Scientist: The target is 8-oxo-dGTP diphosphatase from an Acidobacteriota bacterium, possibly just one domain of it.

Target sequence: MRSAQSALSRLPDARHLPRLPLQPGPRRPNVVNQSAEPKIVTVVAAVLEEHGRICITTRPEGTHLAGYWEFPGGKVEPGEDPTEALIRELREELAVEIEVGPLLHRSNFSYPDRRVELSFYASRPKGVPTPQQGQELRWVKRDELTTLSFPPADKELIRKLANQAK

Starting minibinder: NTIDFENGTITIKGVTYTVVEAQPLDEEETEFFLEVEDENGDEAFLLLEITEEGVNVYRQLGFEFEKVDMSPSYLQ

In silico complex, binder last:
Amino acid sequence: MRSAQSALSRLPDARHLPRLPLQPGPRRPNVVNQSAEPKIVTVVAAVLEEHGRICITTRPEGTHLAGYWEFPGGKVEPGEDPTEALIRELREELAVEIEVGPLLHRSNFSYPDRRVELSFYASRPKGVPTPQQGQELRWVKRDELTTLSFPPADKELIRKLANQAK
Amino acid sequence: NTIDFENGTITIKGVTYTVVEAQPLDEEETEFFLEVEDENGDEAFLLLEITEEGVNVYRQLGFEFEKVDMSPSYLQ
């Protein structure tokens, strides 16, 4: 694992930017916890599998994540359950009906005012996924997943899926 | 809100995150996907974008990225 400082030193020369004092005035608590209770953002994603291959896409058009792959999905809307949300998202993103299976992996991460729960469900297509938002789509074998770039939030799922490769 | 490039930390709304890993998204290394941790060890994920106008930071909220106001407060 690369150190955080080594990684950040690869950014353009930041010496042109003034630095703020690390301890300006009285030190405040590291956690600013006087806002409203954190809102929960529930997110679902499909591990869509057919014929021993898993469907992955690029980021939707208009994002800043060039070259990253991801599993299709999105936010659960108010009043939806995870299955309803996933079916809706796959219709919107890939124009395909799906059958949603069991939960494979859940990732939790948080900010002072937001808590994100990201859940990955085994899924099967009922038709041919067809990108609707300018993304690229690939069908890959499980052991190929580790050769591709995914967001860090997906890292543990990728490891699990690749360990199941035949 | 501040960024400490030398020490690899980012402070957002009073919470200081240590950058655990940075993955460049482009060949020119102007965009980075950051894995970070707060002082409790709780994970979070950020996108760092370097432009001619300055540095932008976004928080990952699933498939969406929410821009964090880093204007004058990110001057180190």

Colleague: All structures and binding changes here come from a model's predictions for each variant, not from measurement.

Scientist: Suppose the binder gets E21→Q and E49→S. E21 forms a salt bridge with target K155, and E49 grazes target H64. What happens to binding?

Colleague: It would probably weaken greatly, so the starting design remains our reference. The model cannot place this variant reliably. Glutamine lacks the charge that pairs with K155, a plausible cause, though either swap could be responsible.

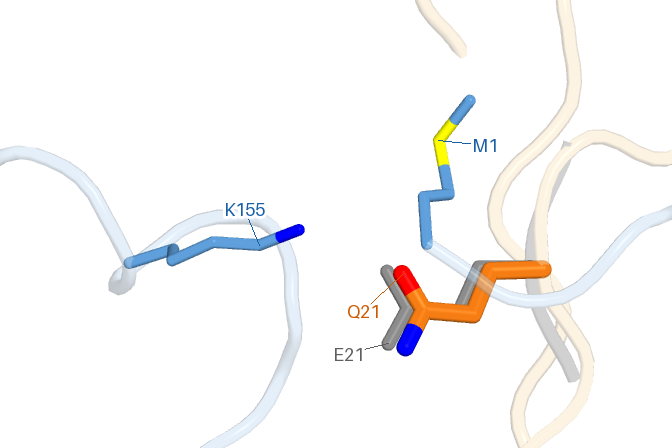
Binder E21→Q, overlaid on the earlier pose near target M1 and K155, with the old side chain gray, the new one orange and target residues blue. Throughout, dashed lines are the polar contacts of just the one model drawn; some don't hold up in repeat predictions, and the text doesn't count them.

Scientist: Give me a verdict on R59→W: tighter, looser or the same? This binder arginine lies against target Y111 and pairs with D113, but sits near the similarly charged R114.

Colleague: Looser, by prediction. Tryptophan touches target Y111 and P112, and the binder shifts. Perhaps its bulky ring fits too awkwardly to repay the lost salt bridge.

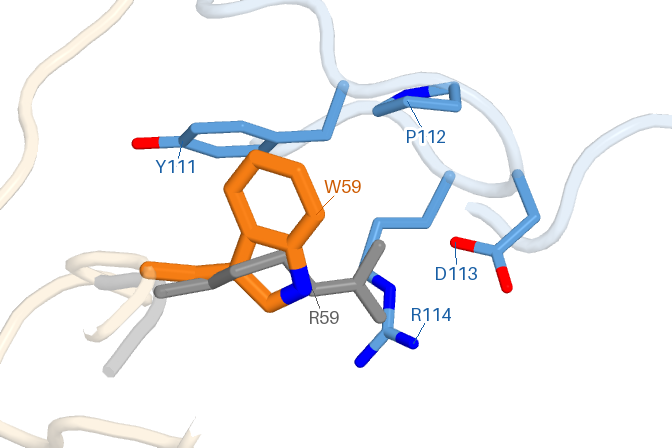
Binder R59→W beside target Y111, P112, D113 and R114.

Scientist: Honestly, is R59→Y, replacing that same arginine, bad news for binding?

Colleague: No, good news: predicted binding rises, and this becomes the reference. Tyrosine rests against target Y111, P112 and R114. Binder I12 and Y17 also reach P112, and binder L46 reaches Y111. Tyrosine seems to remove the repulsion from R114 while fitting this loop better than tryptophan does.

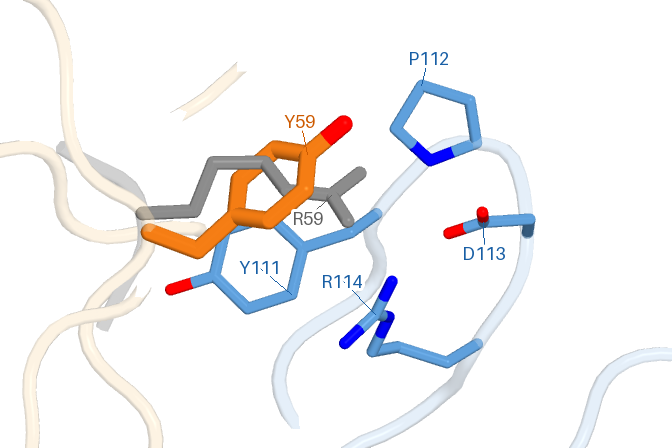
Binder R59→Y beside target Y111, P112, D113 and R114.

Scientist: Suppose we add Q23→K and Y59→F. Binder Q23 only brushes target R10 and Y68, while Y59 has the contacts you just described. What then?

Colleague: Binding would probably weaken. K23 finds no lasting partner, and F59 keeps target Y111 and P112 but loses R114. The binder moves, taking its L46 off Y111 and bringing its K13 near R114's positive charge. The tyrosine hydroxyl may matter, but the added lysine clouds that inference.

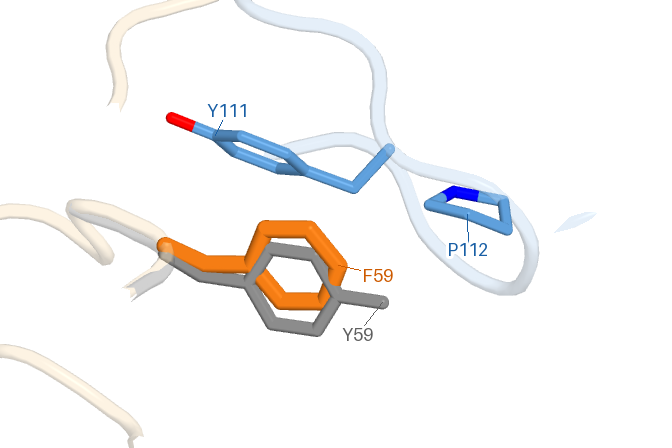
Binder Y59→F near target Y111 and P112, with the old binder overlaid on the new pose.

Scientist: Your verdict on L25→A with Y59→W? Binder L25 leans on target Y68, and Y59 on Y111, P112 and R114.

Colleague: Looser, the model says. Alanine hardly reaches target L65 and Y68, and tryptophan touches Y111 and P112 without R114. As the pose changes, binder L46 again leaves Y111. That fits tryptophan's earlier showing, although shortening the leucine could also contribute.

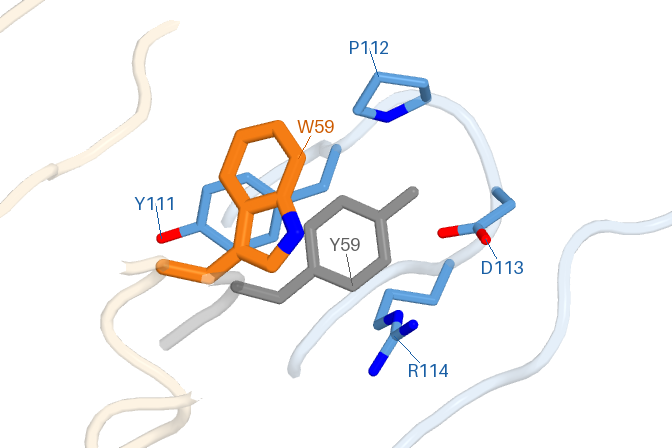
Binder Y59→W beside target Y111, P112, D113 and R114.

Scientist: Is I50→V with L61→N bad news? Binder I50 meets target P12 and L17, and binder L61 sits against target Y111.

Colleague: Yes, predicted binding suffers badly, and no dependable pose emerges. Valine shortens one hydrophobic contact, while asparagine puts a polar amide where leucine covered an aromatic ring. Either loss could explain it.

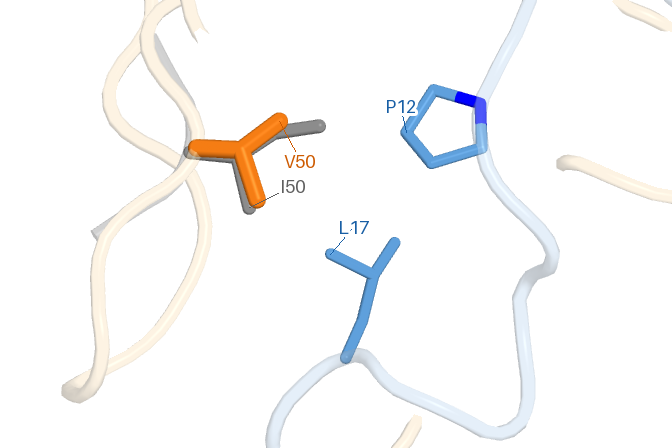
Binder I50→V, overlaid on the earlier pose near target P12 and L17.

Scientist: What would happen with L47→I and E66→K? Binder L47 touches target H64, and binder E66 makes a salt bridge to target R114.

Colleague: Binding would likely weaken. The binder shifts, with I47 still on H64 but K66 lacking a steady partner. The charge reversal is the likelier culprit, since lysine cannot pair with arginine, though it isn't tested alone.

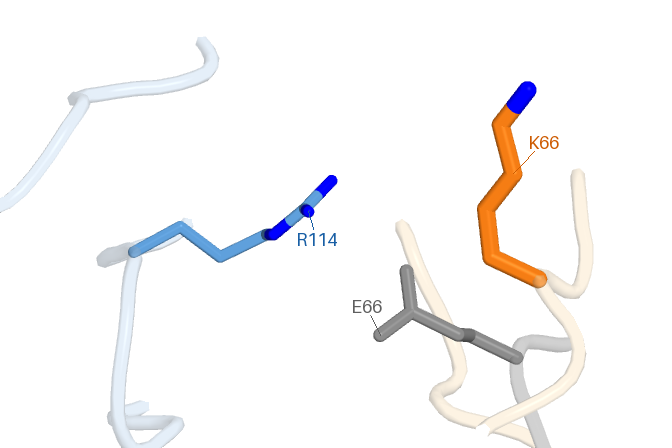
Binder E66→K beside target R114.

Scientist: Tighter, looser or the same for Y17→N plus Y74→S? Binder Y17 hydrogen-bonds to the backbone of target S110 and touches P112. Binder Y74 rests on target P24.

Colleague: Looser, as modelled. Neither replacement holds a contact, and the shifted binder also loses its F5 and I50 contacts with target P12, A14 and L17. The smaller side chains probably cannot span the gaps the tyrosines bridged.

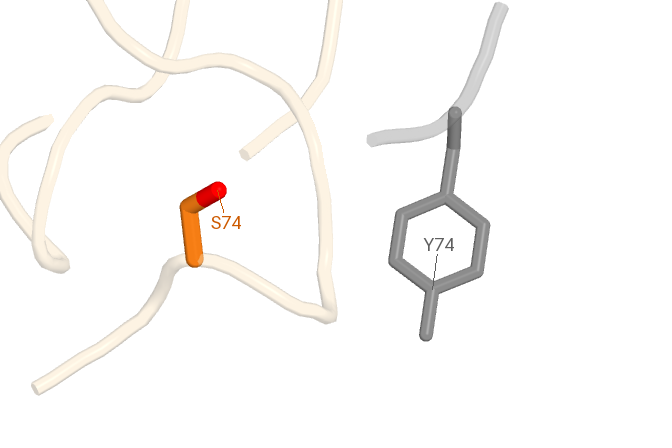
Binder Y74→S, with the old binder overlaid on the new pose and no target residue close enough to draw.

Scientist: Would E21→D with Y74→F hurt? In the reference, binder E21 pairs with target R2 and K155, and Y74 still touches target P24.

Colleague: No, the prediction is neutral, and the reference stays. Aspartate retains the K155 bridge, while the R2 and P24 contacts disappear. Both look dispensable, which points toward binder Y17 as the more important loss in the previous round.

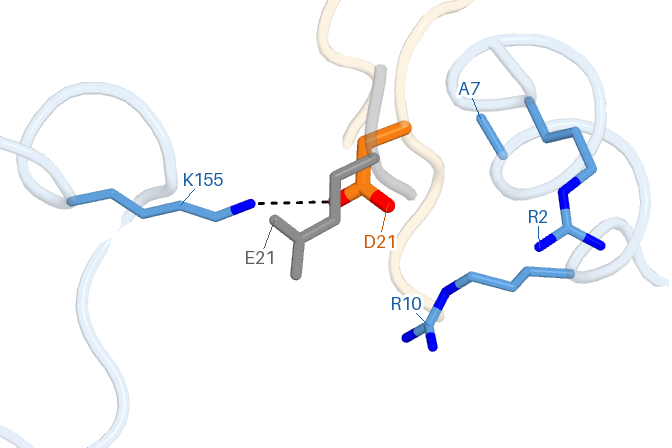
Binder E21→D with target R2, A7, R10 and K155.

Scientist: Suppose F45→L and F63→D go in. Binder F45 contacts target F109, P152 and A153, with a backbone hydrogen bond to Y111. Binder F63 nestles among target V43, A45, E70, F71, G73 and G74, with a backbone hydrogen bond to target R59.

Colleague: Binding would probably fall sharply, and the model finds no convincing arrangement. Aspartate would put a negative charge in a largely nonpolar pocket, close to target E70. That looks costly, but this round cannot separate it from the leucine swap.

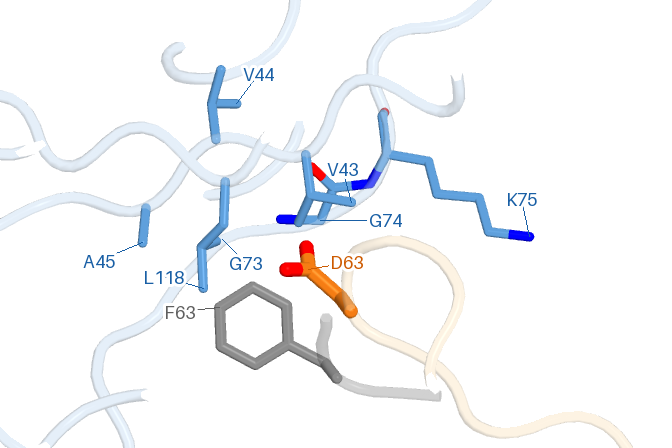
Binder F63→D, overlaid on the earlier pose among target V43, V44, A45, G73, G74, K75 and L118.

Scientist: Your call on L48→M? In the reference, that binder leucine has no consistent target contact.

Colleague: The same predicted binding, so it isn't kept. Methionine just skims target L11, while a change of pose takes binder I50 off target P12. One hydrophobic side chain seems about as good as the other here.

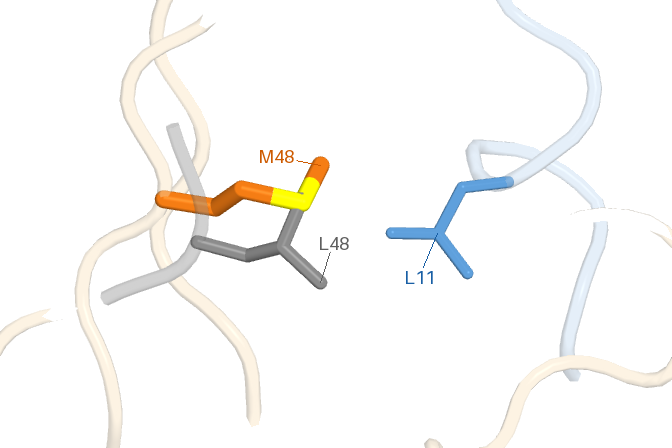
Binder L48→M beside target L11.

Scientist: Is F32→Y with V55→I bad news? Binder F32 lies on target L11 and P12, and binder V55 grazes target L17.

Colleague: No, it's neutral news from the model, and neither is carried forward. Both replacements keep the same partners. Apparently the added hydroxyl and methyl are tolerated without finding anything useful to do.

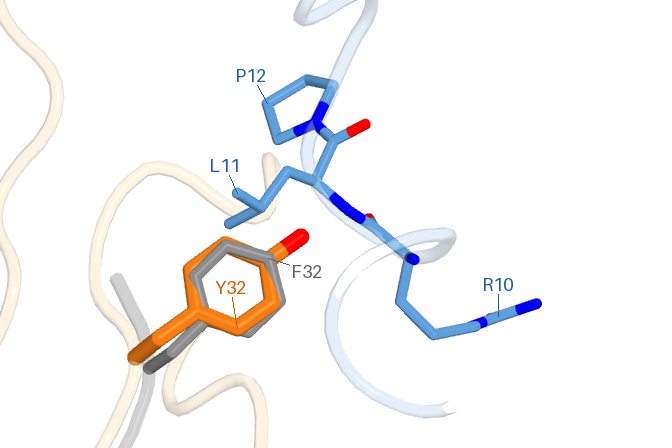
Binder F32→Y beside target R10, L11 and P12.

Scientist: Suppose F45→L is paired with F65→Y. Binder F45 still meets target F109, Y111, P152 and A153, and binder F65 touches target L65. What happens?

Colleague: Binding would likely improve a great deal, and both swaps enter the reference. L45 keeps those partners except P152, and binder Y65 stays on target L65. The pose adjusts: binder F5, F32 and L61 gain target A7, L8 and R114 respectively, while a few other contacts lapse. The contacts don't explain so large a gain, and neither swap can claim it alone. Still, leucine is evidently acceptable at 45, which implicates F63→D in that earlier collapse.

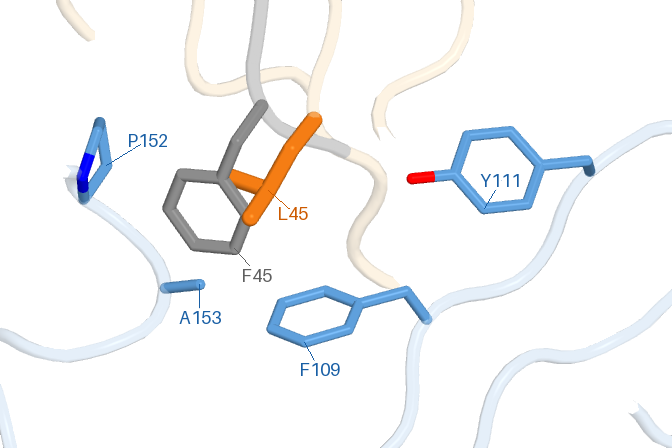
Binder F45→L among target F109, Y111, P152 and A153.

Scientist: Give me a verdict on K13→M. This binder lysine touches target P112 and forms a salt bridge with D113.

Colleague: About the same, by prediction, so lysine stays. Methionine preserves the P112 contact without the bridge. The binder also shifts, separating its E21 from target K155. Neither charge pair appears essential in this reference.

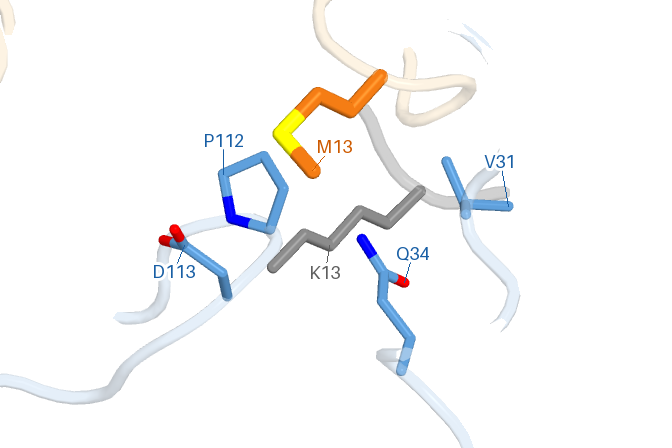
Binder K13→M with target V31, Q34, P112 and D113.

Scientist: Does E6→S spell trouble? That binder glutamate only brushes target A7 and R10.

Colleague: No, predicted binding hardly moves, and the reference stands. Serine makes no persistent contact. With the change of pose, binder F32 gains target L11 and binder Y17 loses target P112. This loop position probably contributes little.

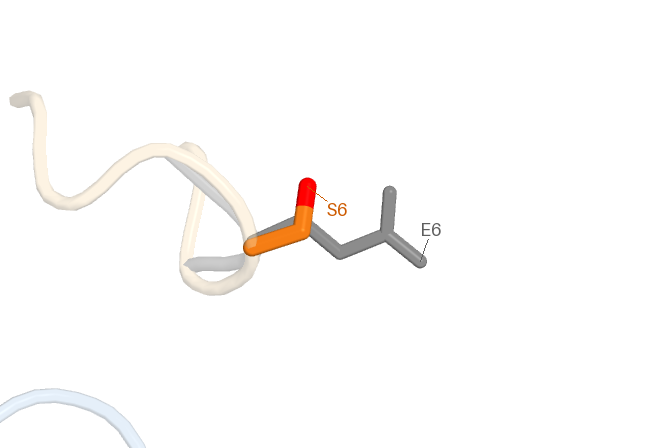
Binder E6→S, with the old binder overlaid on the new pose and no target residue close enough to draw.

Scientist: What would L45→F with G62→I do? Binder L45 meets target F109 and A153, with the backbone bond to Y111. Binder G62 sits at the fringe of target V43 and V116.

Colleague: Binding would probably weaken. F45 regains target P152, and I62 reaches target V43, F109 and L118. But the binder moves, and its F5, F32 and L61 lose target A7, L8 and V116. Added bulk may crowd the area around F109, or the loop may need glycine's flexibility. New hydrophobic contacts don't guarantee a better fit.

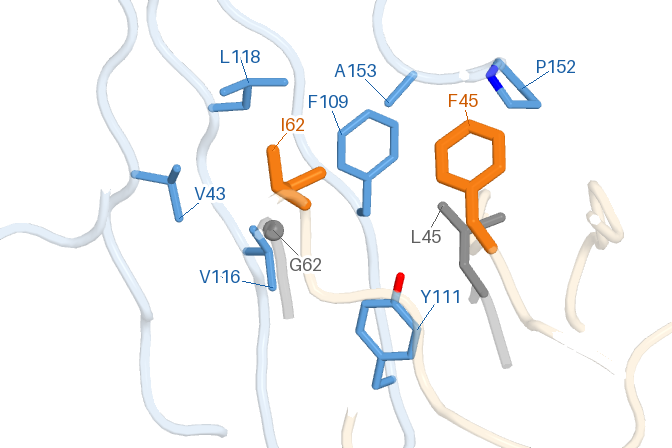
Binder L45→F and G62→I among target V43, F109, Y111, V116, L118, P152 and A153.

Scientist: And the verdict on L25→K with Q60→D? Binder L25 rests on target L65 and Y68, and binder Q60 has a backbone hydrogen bond with target Y111.

Colleague: Tighter, the model predicts, and both join the reference. K25 lies along target H64 and Y68, hydrogen-bonding to the H64 backbone and making a backbone hydrogen bond with Y68. D60 keeps the Y111 bond. In the adjusted pose, binder F63 trades target E70 for K75. Lysine's greasy stem and polar tip may suit this loop, though the aspartate could share the credit.

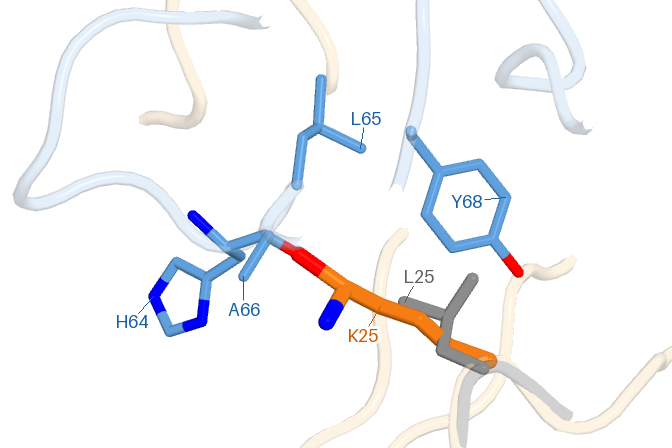
Binder L25→K near target H64, L65, A66 and Y68, with the old binder overlaid on the new pose.

Scientist: Which design comes out best overall?

Colleague: That last one, carrying L25→K, F45→L, R59→Y, Q60→D and F65→Y. It is predicted to bind far better than the start, with a confidently modelled interface.

Its sequence: NTIDFENGTITIKGVTYTVVEAQPKDEEETEFFLEVEDENGDEALLLLEITEEGVNVYYDLGFEYEKVDMSPSYLQ

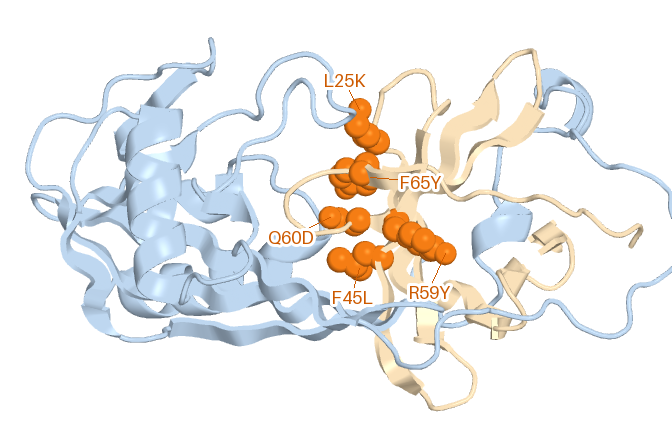
The whole final complex, with the target pale blue, the binder pale orange and side chains that differ from the start as orange spheres.

Scientist: So what does this target want from a binder?

Colleague: The predictions favor close coverage of the target's stretch from F109 to R114. On the binder, that means tyrosine at 59, the only gain traced to a single swap, supported by Y17, a hydrophobic L61 and an acidic E66 facing target R114. Backbone hydrogen bonds involving binder 43, 45 and 60 tie into target S110 and Y111.

They also favor binder F63 against target V43, and leucine at 45 together with tyrosine at 65. Around the target's H64 to Y68 loop, binder F33 supplies a ring and K25 adds hydrogen bonds, the latter favored alongside D60. Binder F5 and F32 cover the target's nonpolar L8, L11 and P12, and either acid serves at binder 21, opposite target K155. Binder positions 6, 13, 48, 55 and 74 look more forgiving.

The predictions argue against tryptophan at binder 59. With less certainty, since these swaps come in pairs, they also discourage a charge at 63, lysine at 66, small polar residues at 17 or 61, and extra bulk at 45 and 62.